Student: The target is inosine-5'-monophosphate dehydrogenase from Raineyella, possibly just one domain of it: MKIRDLLRRKGNTVLTLAVTATVADAVNVLRDHGIGCVVVTDPTGAIAGLVSERDISHAFGVVAPETPISDLMTRDVRTCPPDEDVEALAAMMTDQRVRHVPVVENGRLSGLVSIGDVVKAHLDELRSERDHLVAYVQSS

The starting design is a 94-residue minibinder: PDLDVLARRMARALRLAERPERALRVLAERGPEAAMRFVFREFVAERGEAIGDRREELRRFLRELGETFRREWRKMSPRERRRFLELAGRYLRQ

The two are predicted to dock like this:
């Protein structure tokens, strides 16, 4: 299975914040969309970082809500192309302890994959394989 | 059922293991239920905390696959089992 197939199933909405956005802005986006991570872009649209619920939790009570997210975002961002294998990406994410990977196609952000997305995709695939195998074996 | 179709489906399940060739050896030596338990253990080990509460769902799916494959495996002659393993190995290498 390719990353593009996973994004198609998940819905390929990629939410971003500007580097000038605040902690309050990030909290609102994450909460309003029920997501654990958002991509941060610079004025050119290039990836500047990632901001996760974990990043915000570590800063909560220490920084003001108006603090720029650029002060707490993860800057060392691993990316992948949409034609990468899901299993290869999952192995990299596990080995390097990376929870979220932006998908970049032709220099443009096209998606965001979490390790939870990968696990869910594998479980959905296994459910389908179970159903198909049982039906195939039972047909006569 | 067609051995080629069964082998392709087995190979898809084996690929979930960190080392699918080892899972194939477990299949050959100990049968489909043991192979699916091996796949489960490797999948959980590789994904650790990320699997979370889906661990039981994964266990159930792999157990059901193992039981279904075992019923077909028991119907196979020794020659058919060798062919099935050869086909599954080929599909793993694709």
């Amino acid at each position: 299975m390719k990353i593009r197939d996973l994004l198609r199933r998940k819905g390929n909405t990629v939410l971003t914040l500007a580097v000038t956005a605040t902690v309050a802005d990030a909290v609102n986006v994450l909460r309003d969309h029920g997501i654990g991570c958002v991509v941060v872009t610079d004025p050119t649209g290039a990836i500047a970082g990632l901001v996760s619920e974990r990043d915000i939790s570590h800063a909560f009570g220490v920084v003001a809500p108006e603090t720029p997210i650029s002060d707490l975002m993860t800057r060392d961002v691993r990316t992948c192309p949409p034609d990468e294998d899901v299993e290869a990406l999952a192995a990299m994410m596990t080995d390097q302890r990376v929870r979220h990977v932006p998908v970049v196609e032709n220099g443009r952000l096209s998606g965001l994959v979490s390790i939870g997305d990968v696990v869910k995709a594998h479980l959905d695939e296994l459910r389908s394989e179970r159903d198909h195998l049982v039906a195939y074996v039972q047909s006569s | 059922p067609d051995l080629d179709v069964l082998a392709r489906r087995m190979a898809r399940a084996l690929r979930l293991a960190e080392r699918p060739e080892r899972a194939l050896r477990v299949l050959a030596e100990r049968g489909p239920e043991a192979a699916m338990r091996f796949v489960f253990r490797e999948f959980v080990a590789e994904r650790g905390e990320a699997i979370g509460d889906r661990r039981e769902e994964l266990r159930r799916f792999l157990r059901e696959l193992g039981e279904t494959f075992r019923r077909e495996w028991r119907k196979m002659s020794p020659r058919e089992r060798r062919r099935f393993l050869e086909l599954a190995g080929r599909y793993l290498r694709q």

How does it sit?

Tutor: Mainly, its first and fourth helices lie along a helical stretch of the target. Binder Leu58, Phe61, Leu65 and Phe69 cover a strip formed by target Leu123, Leu126 and Leu133, flanked by salt bridges to target Arg127, Glu129 and Arg130. All structures and changes in binding here come from computation, not measurement. Each design modifies the best so far, called the reference.

Student: What do Val5Ala and Thr68Val do together?

Tutor: The design comes out behind in the prediction. Val5 rests on target Tyr136 and Thr68 on target Leu133 in the reference. The variant has no reliable pose, and neither replacement can be blamed alone.

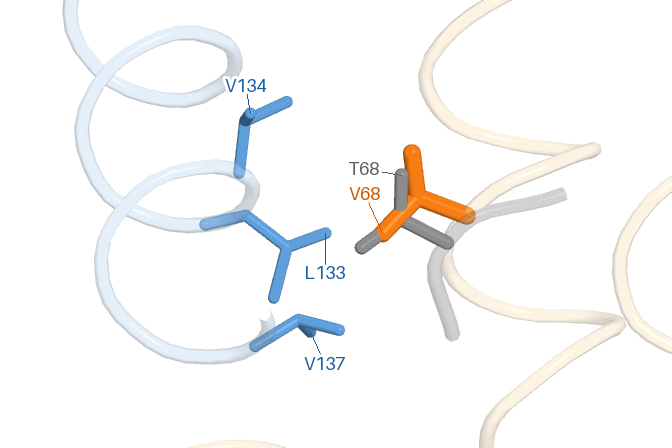
Thr68Val near target Leu133, Val134 and Val137, with the old side chain gray, the new one orange and target residues blue. Only one of the repeated predictions is pictured each time, with dashes for its possible hydrogen bonds; the text counts only contacts that most of the models share.

Student: And Leu16Arg?

Tutor: Computed binding goes down sharply. Leu16 lies against target His122 and Leu126. Arginine's placement is uncertain, but a positive charge may suit that partly hydrophobic patch poorly.

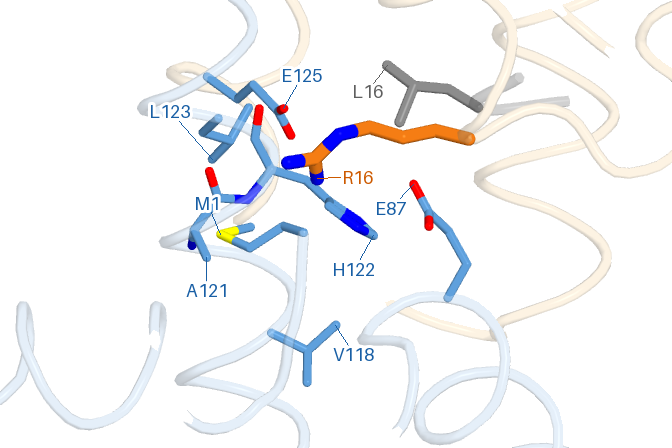
Leu16Arg overlaid on the earlier pose, near target His122, Leu123 and Glu125.

Student: What about Thr68Tyr?

Tutor: It underperforms in silico. No dependable pose emerges, though the ring may be too bulky where threonine meets target Leu133.

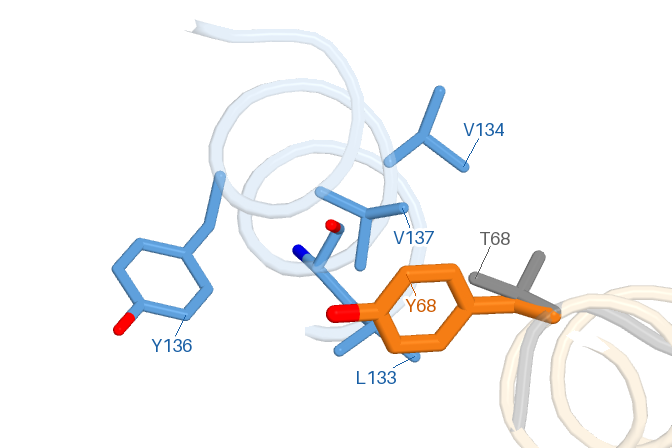
Thr68Tyr overlaid on the earlier pose, near target Leu133, Tyr136 and Val137.

Student: Arg54Gln with Leu65Asp?

Tutor: The pair is predicted to weaken binding. Binder Arg54 hydrogen-bonds to the backbone of target Gly116, while Leu65 contacts target Arg130 and Leu133. The new arrangement is unresolved; shorter reach or a partly buried carboxylate could each be costly.

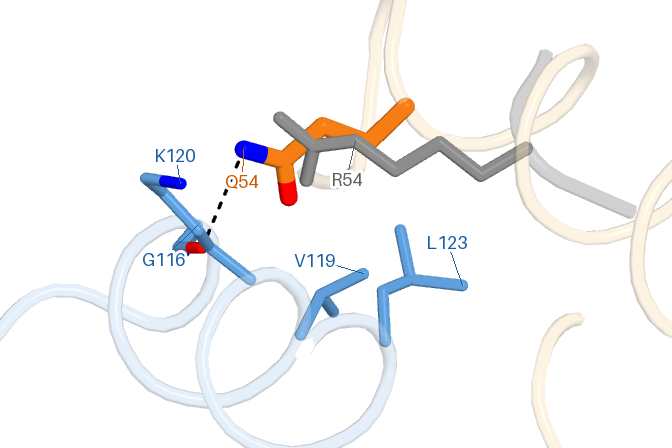
Arg54Gln beside target Gly116, Val119, Lys120 and Leu123.

Student: How does Arg47Tyr fare?

Tutor: It comes out far ahead in the prediction and becomes the reference. In the third helix, arginine only grazes target Thr94, Val119 and His122. Tyrosine settles against those residues plus target Ala90, Ile115 and Val118, and hydrogen-bonds to His122. Its ring probably fills a largely hydrophobic patch while its hydroxyl finds a polar partner.

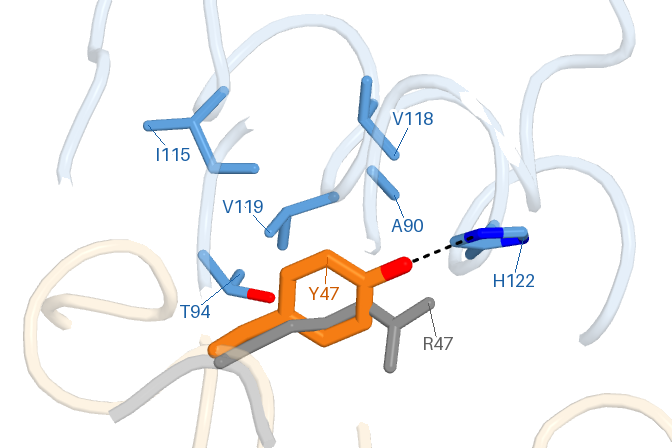
Arg47Tyr among target Ala90, Thr94, Ile115, Val118, Val119 and His122.

Student: And Glu49Asp?

Tutor: It is a poorer predicted binder. This loop position turns a marginal contact with target Arg99 into a salt bridge, and binder Glu46 gains target Thr94, while Tyr47 loses target Ala90. These contacts don't clearly explain the decline.

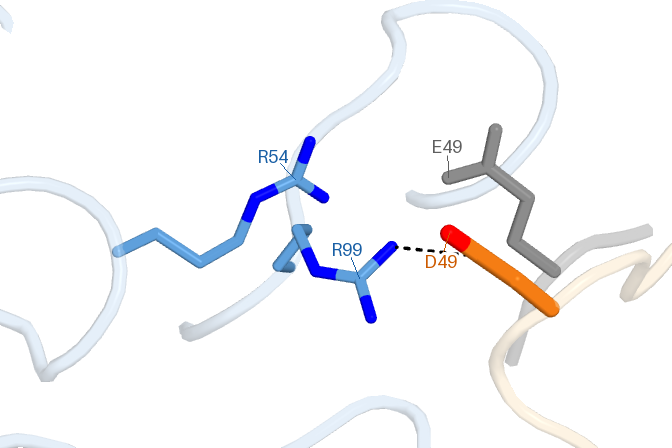
Glu49Asp with target Arg54 and Arg99.

Student: What does Glu72Leu do?

Tutor: It is predicted to weaken binding greatly. Glu72, in the fourth helix, contacts target Val137. Leucine might seem a natural partner for valine, and without a trustworthy pose the loss is unexplained.

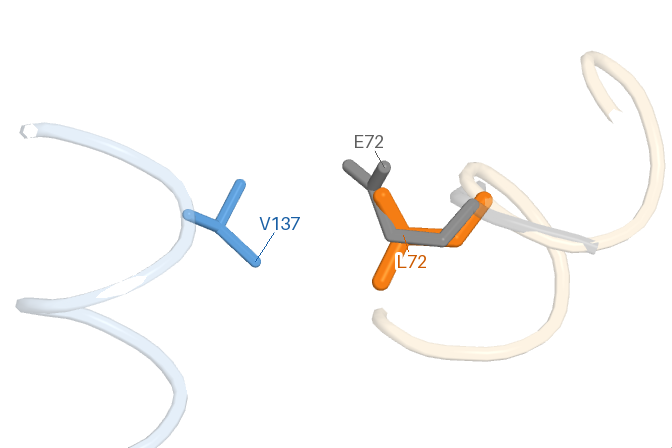
Glu72Leu overlaid on the earlier pose, beside target Val137.

Student: Glu21Ser with Glu72Lys?

Tutor: That design falls far behind in the prediction, with no clear placement. Glu21 has no steady target contact to lose. Reversing the charge at position 72, beside target Val137, is a plausible cause, but isn't isolated.

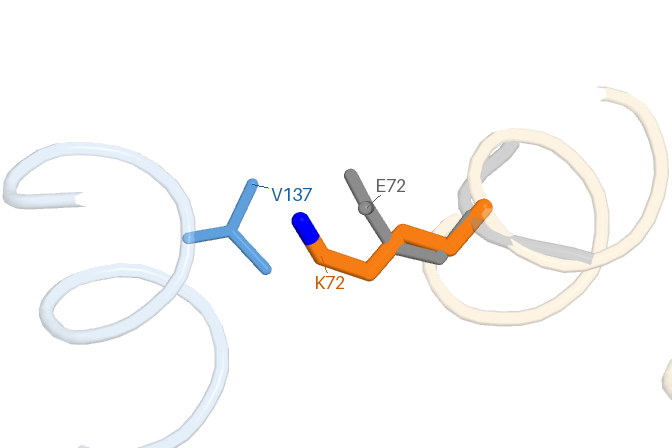
Glu72Lys overlaid on the earlier pose, beside target Val137.

Student: Val5Ile?

Tutor: Computed binding is about the same, so the reference stays. Both side chains lean on target Tyr136, and the extra carbon apparently adds little.

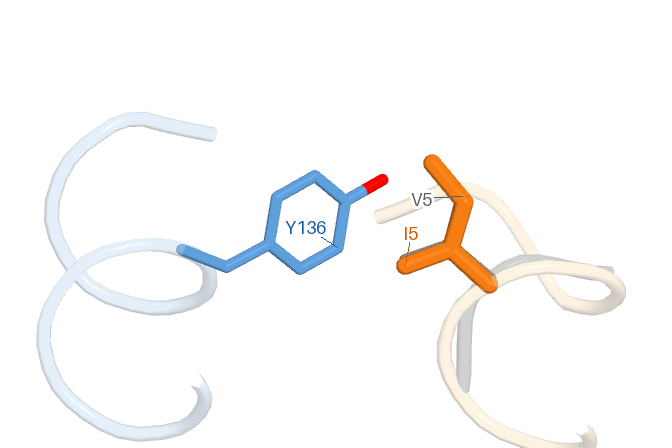
Val5Ile beside target Tyr136.

Student: What about Leu6Val plus Glu57Tyr?

Tutor: They make a much poorer predicted binder. In the reference, Leu6 meets target Tyr136 and Glu57 forms a salt bridge with target Arg127. Either contact could suffer, but the variant cannot be placed reliably.

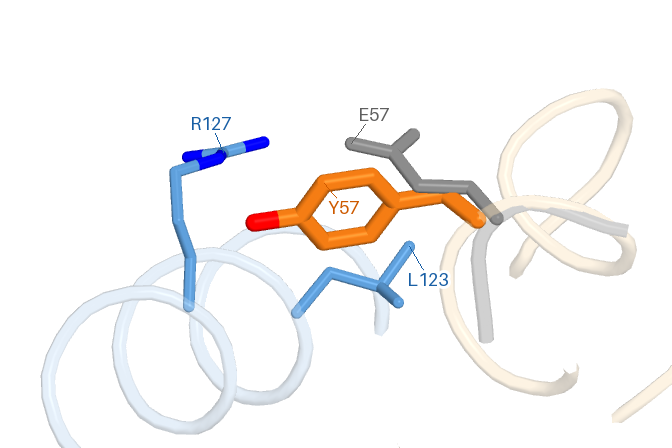
Glu57Tyr overlaid on the earlier pose, near target Leu123 and Arg127.

Student: Phe43Asn with Thr68Leu?

Tutor: Computed binding drops steeply. Position 43 trades aromatic packing against target His122 for a hydrogen bond. Position 68 keeps target Leu133 but exchanges Val137 for Val134, and binder Pro1 and Val5 lose target Tyr136. The lost packing may outweigh the contacts gained here and elsewhere.

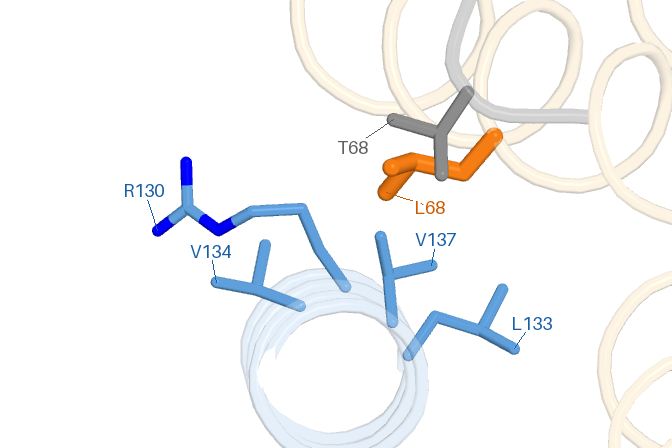
Thr68Leu among target Arg130, Leu133, Val134 and Val137.

Student: And Glu57Tyr alone?

Tutor: It underperforms heavily in silico, so a large loss doesn't require Leu6Val. The pose is uncertain, but neutral tyrosine cannot keep the salt bridge to target Arg127, which probably matters.

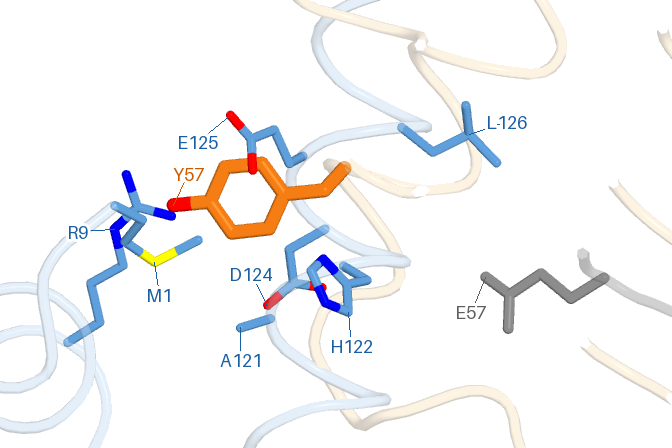
Glu57Tyr overlaid on the earlier pose, with target His122, Asp124, Glu125 and Leu126.

Student: How about Glu46Arg?

Tutor: Computed binding goes up, and this becomes the reference. Glutamate just brushes target Thr94; arginine lightly reaches target Glu87, Ala90, Ala91 and Thr94. A positive charge near Glu87 may help, though such faint contacts are thin evidence.

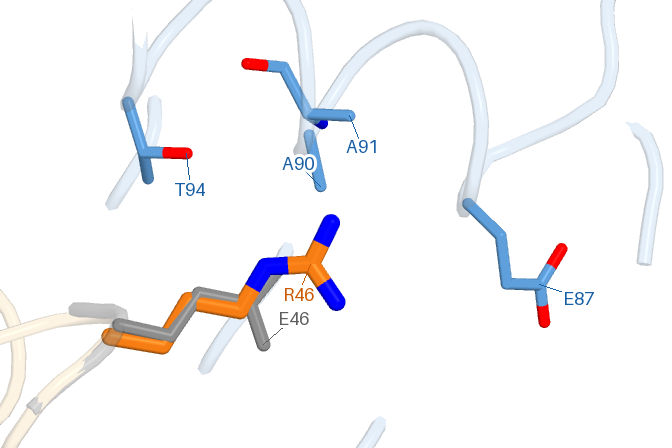
Glu46Arg near target Glu87, Ala90, Ala91 and Thr94.

Student: Ala50Val with Leu65Gln?

Tutor: The design comes out far behind in the prediction. Val50 keeps target Ile115 and adds Val119, but Gln65 loses target Leu126 and Leu133, retaining only Arg130. Binder Tyr47 also loses its hydrogen bond. A polar group on the leucine strip, or crowding from valine, could be responsible.

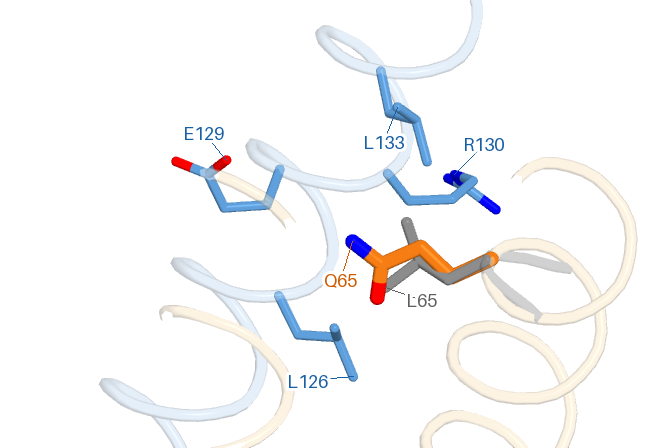
Leu65Gln among target Leu126, Glu129, Arg130 and Leu133.

Student: Arg12Asn?

Tutor: It comes out about level in the prediction and isn't kept. A hydrogen bond to target Glu129 replaces the salt bridge, perhaps compensating for it.

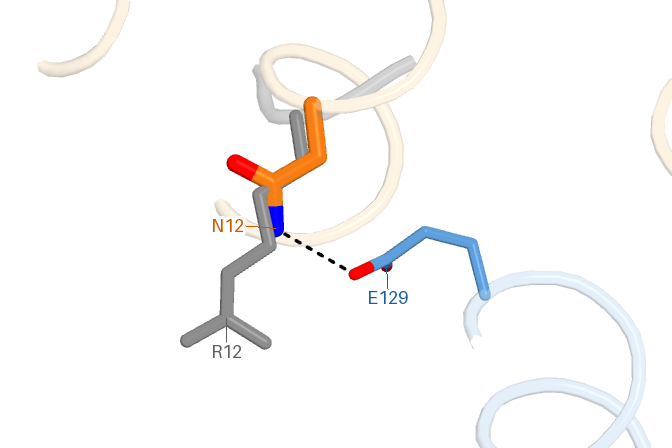
Arg12Asn beside target Glu129.

Student: What do Pro1Asn and Phe69Ser do?

Tutor: Together they are predicted to weaken binding. Pro1 touches target Tyr136, Val137 and Ser140, whereas asparagine finds no lasting partner. Ser69 scarcely reaches target Leu133, which phenylalanine covers. Either loss of nonpolar contact might account for it.

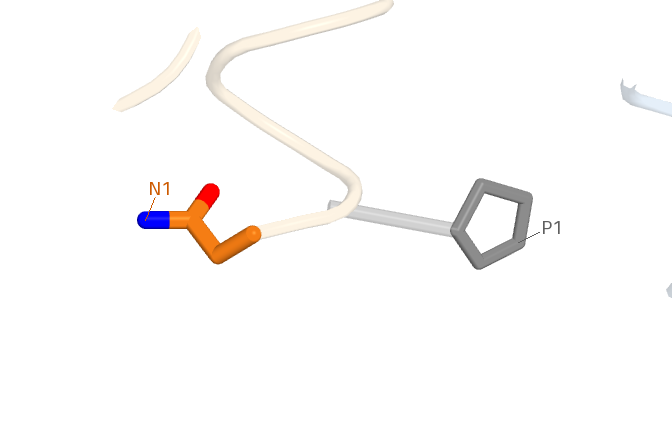
Pro1Asn with the old binder overlaid on the new pose and no target residue near enough to draw.

Student: And Arg9Ala?

Tutor: Computed binding hardly changes, and the reference stands. Binder Arg9 pairs with target Glu129 and lies against His132 and Leu133, while alanine makes only glancing contact. Binder Arg12, which also pairs with Glu129, may make it dispensable.

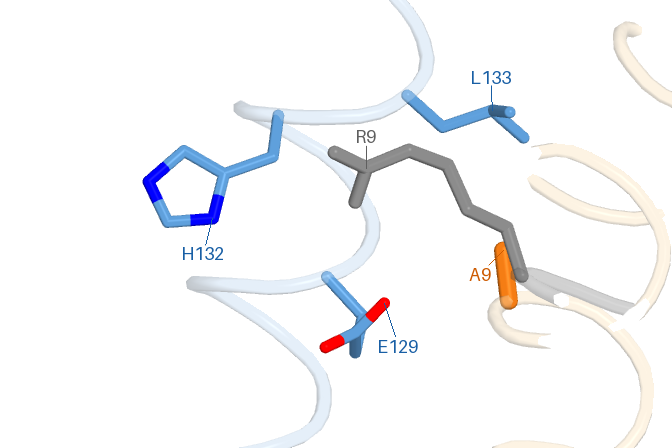
Arg9Ala near target Glu129, His132 and Leu133.

Student: Leu16Tyr with Glu49Asp?

Tutor: This design outperforms in silico, and both replacements enter the reference. Tyr16 preserves leucine's contacts with target His122 and Leu126 and adds a hydrogen bond to Glu125. Asp49 loses the salt bridge that Glu49 makes with target Arg99 in this background. Given the earlier Glu49Asp result, tyrosine seems the likelier contributor, but it isn't tested alone.

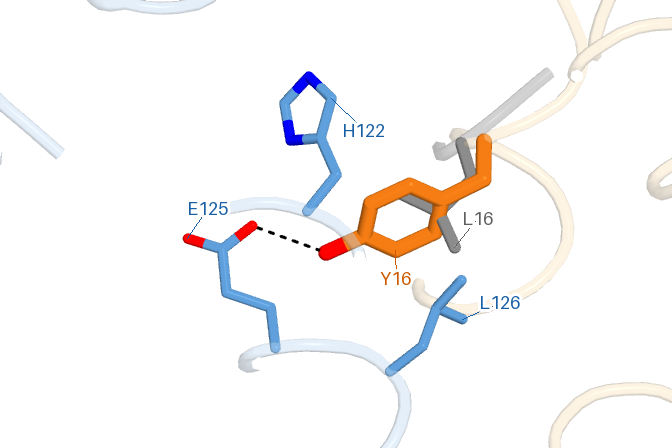
Leu16Tyr beside target His122, Glu125 and Leu126.

Student: Ala13Leu with Phe61Ile?

Tutor: Predicted binding holds roughly steady, so neither is kept. Leu13 reaches target Glu129, where alanine has no steady contact. Ile61 meets target Leu123, Leu126, Arg127 and Arg130 just as phenylalanine does, suggesting that a ring isn't essential there.

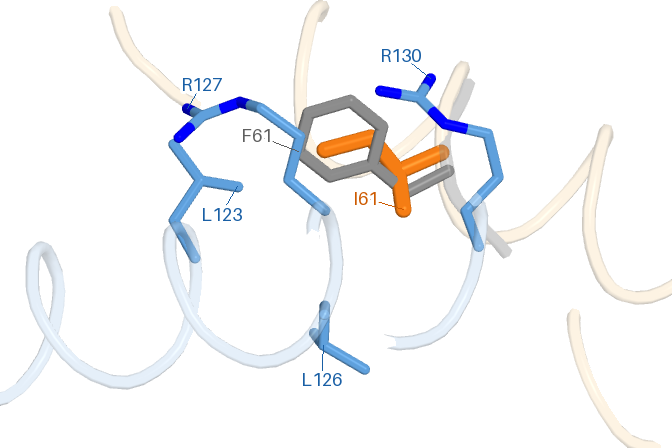
Phe61Ile among target Leu123, Leu126, Arg127 and Arg130.

Student: Which design is best overall?

Tutor: The one carrying Leu16Tyr, Glu46Arg, Arg47Tyr and Glu49Asp. It is a far better predicted binder than the start, with a confidently modelled interface: PDLDVLARRMARALRYAERPERALRVLAERGPEAAMRFVFREFVARYGDAIGDRREELRRFLRELGETFRREWRKMSPRERRRFLELAGRYLRQ

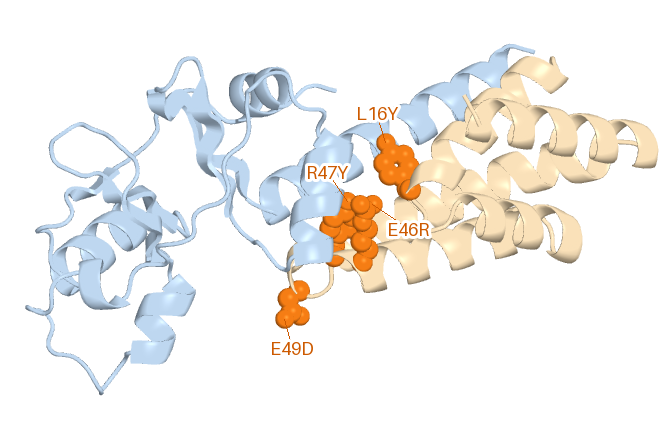
The final complex, with the target pale blue, the binder pale orange and side chains that differ from the start as orange spheres.

Student: So what does this target want from a binder?

Tutor: The predictions favor hydrophobic packing with well-placed polar groups. The clearest case is binder Tyr47, covering target Ile115, Val118 and Val119 while hydrogen-bonding to His122. Tyr16 appears to do something similar beside target Glu125, and arginine is preferred to glutamate at binder position 46.

They also favor nonpolar side chains at binder positions 61, 65 and 69 along the target's leucine strip, and phenylalanine at 43, although that evidence comes from paired replacements. Glu57, facing target Arg127, is worth keeping, as are Glu72 and Thr68. Binder positions 9 and 12 each tolerate losing arginine, and position 5 accepts isoleucine.

They disfavor arginine at 16, tyrosine at 57 or 68, leucine at 72, and probably polar residues on the leucine strip. A new hydrogen bond or salt bridge does not by itself ensure better predicted binding, especially when packing is lost.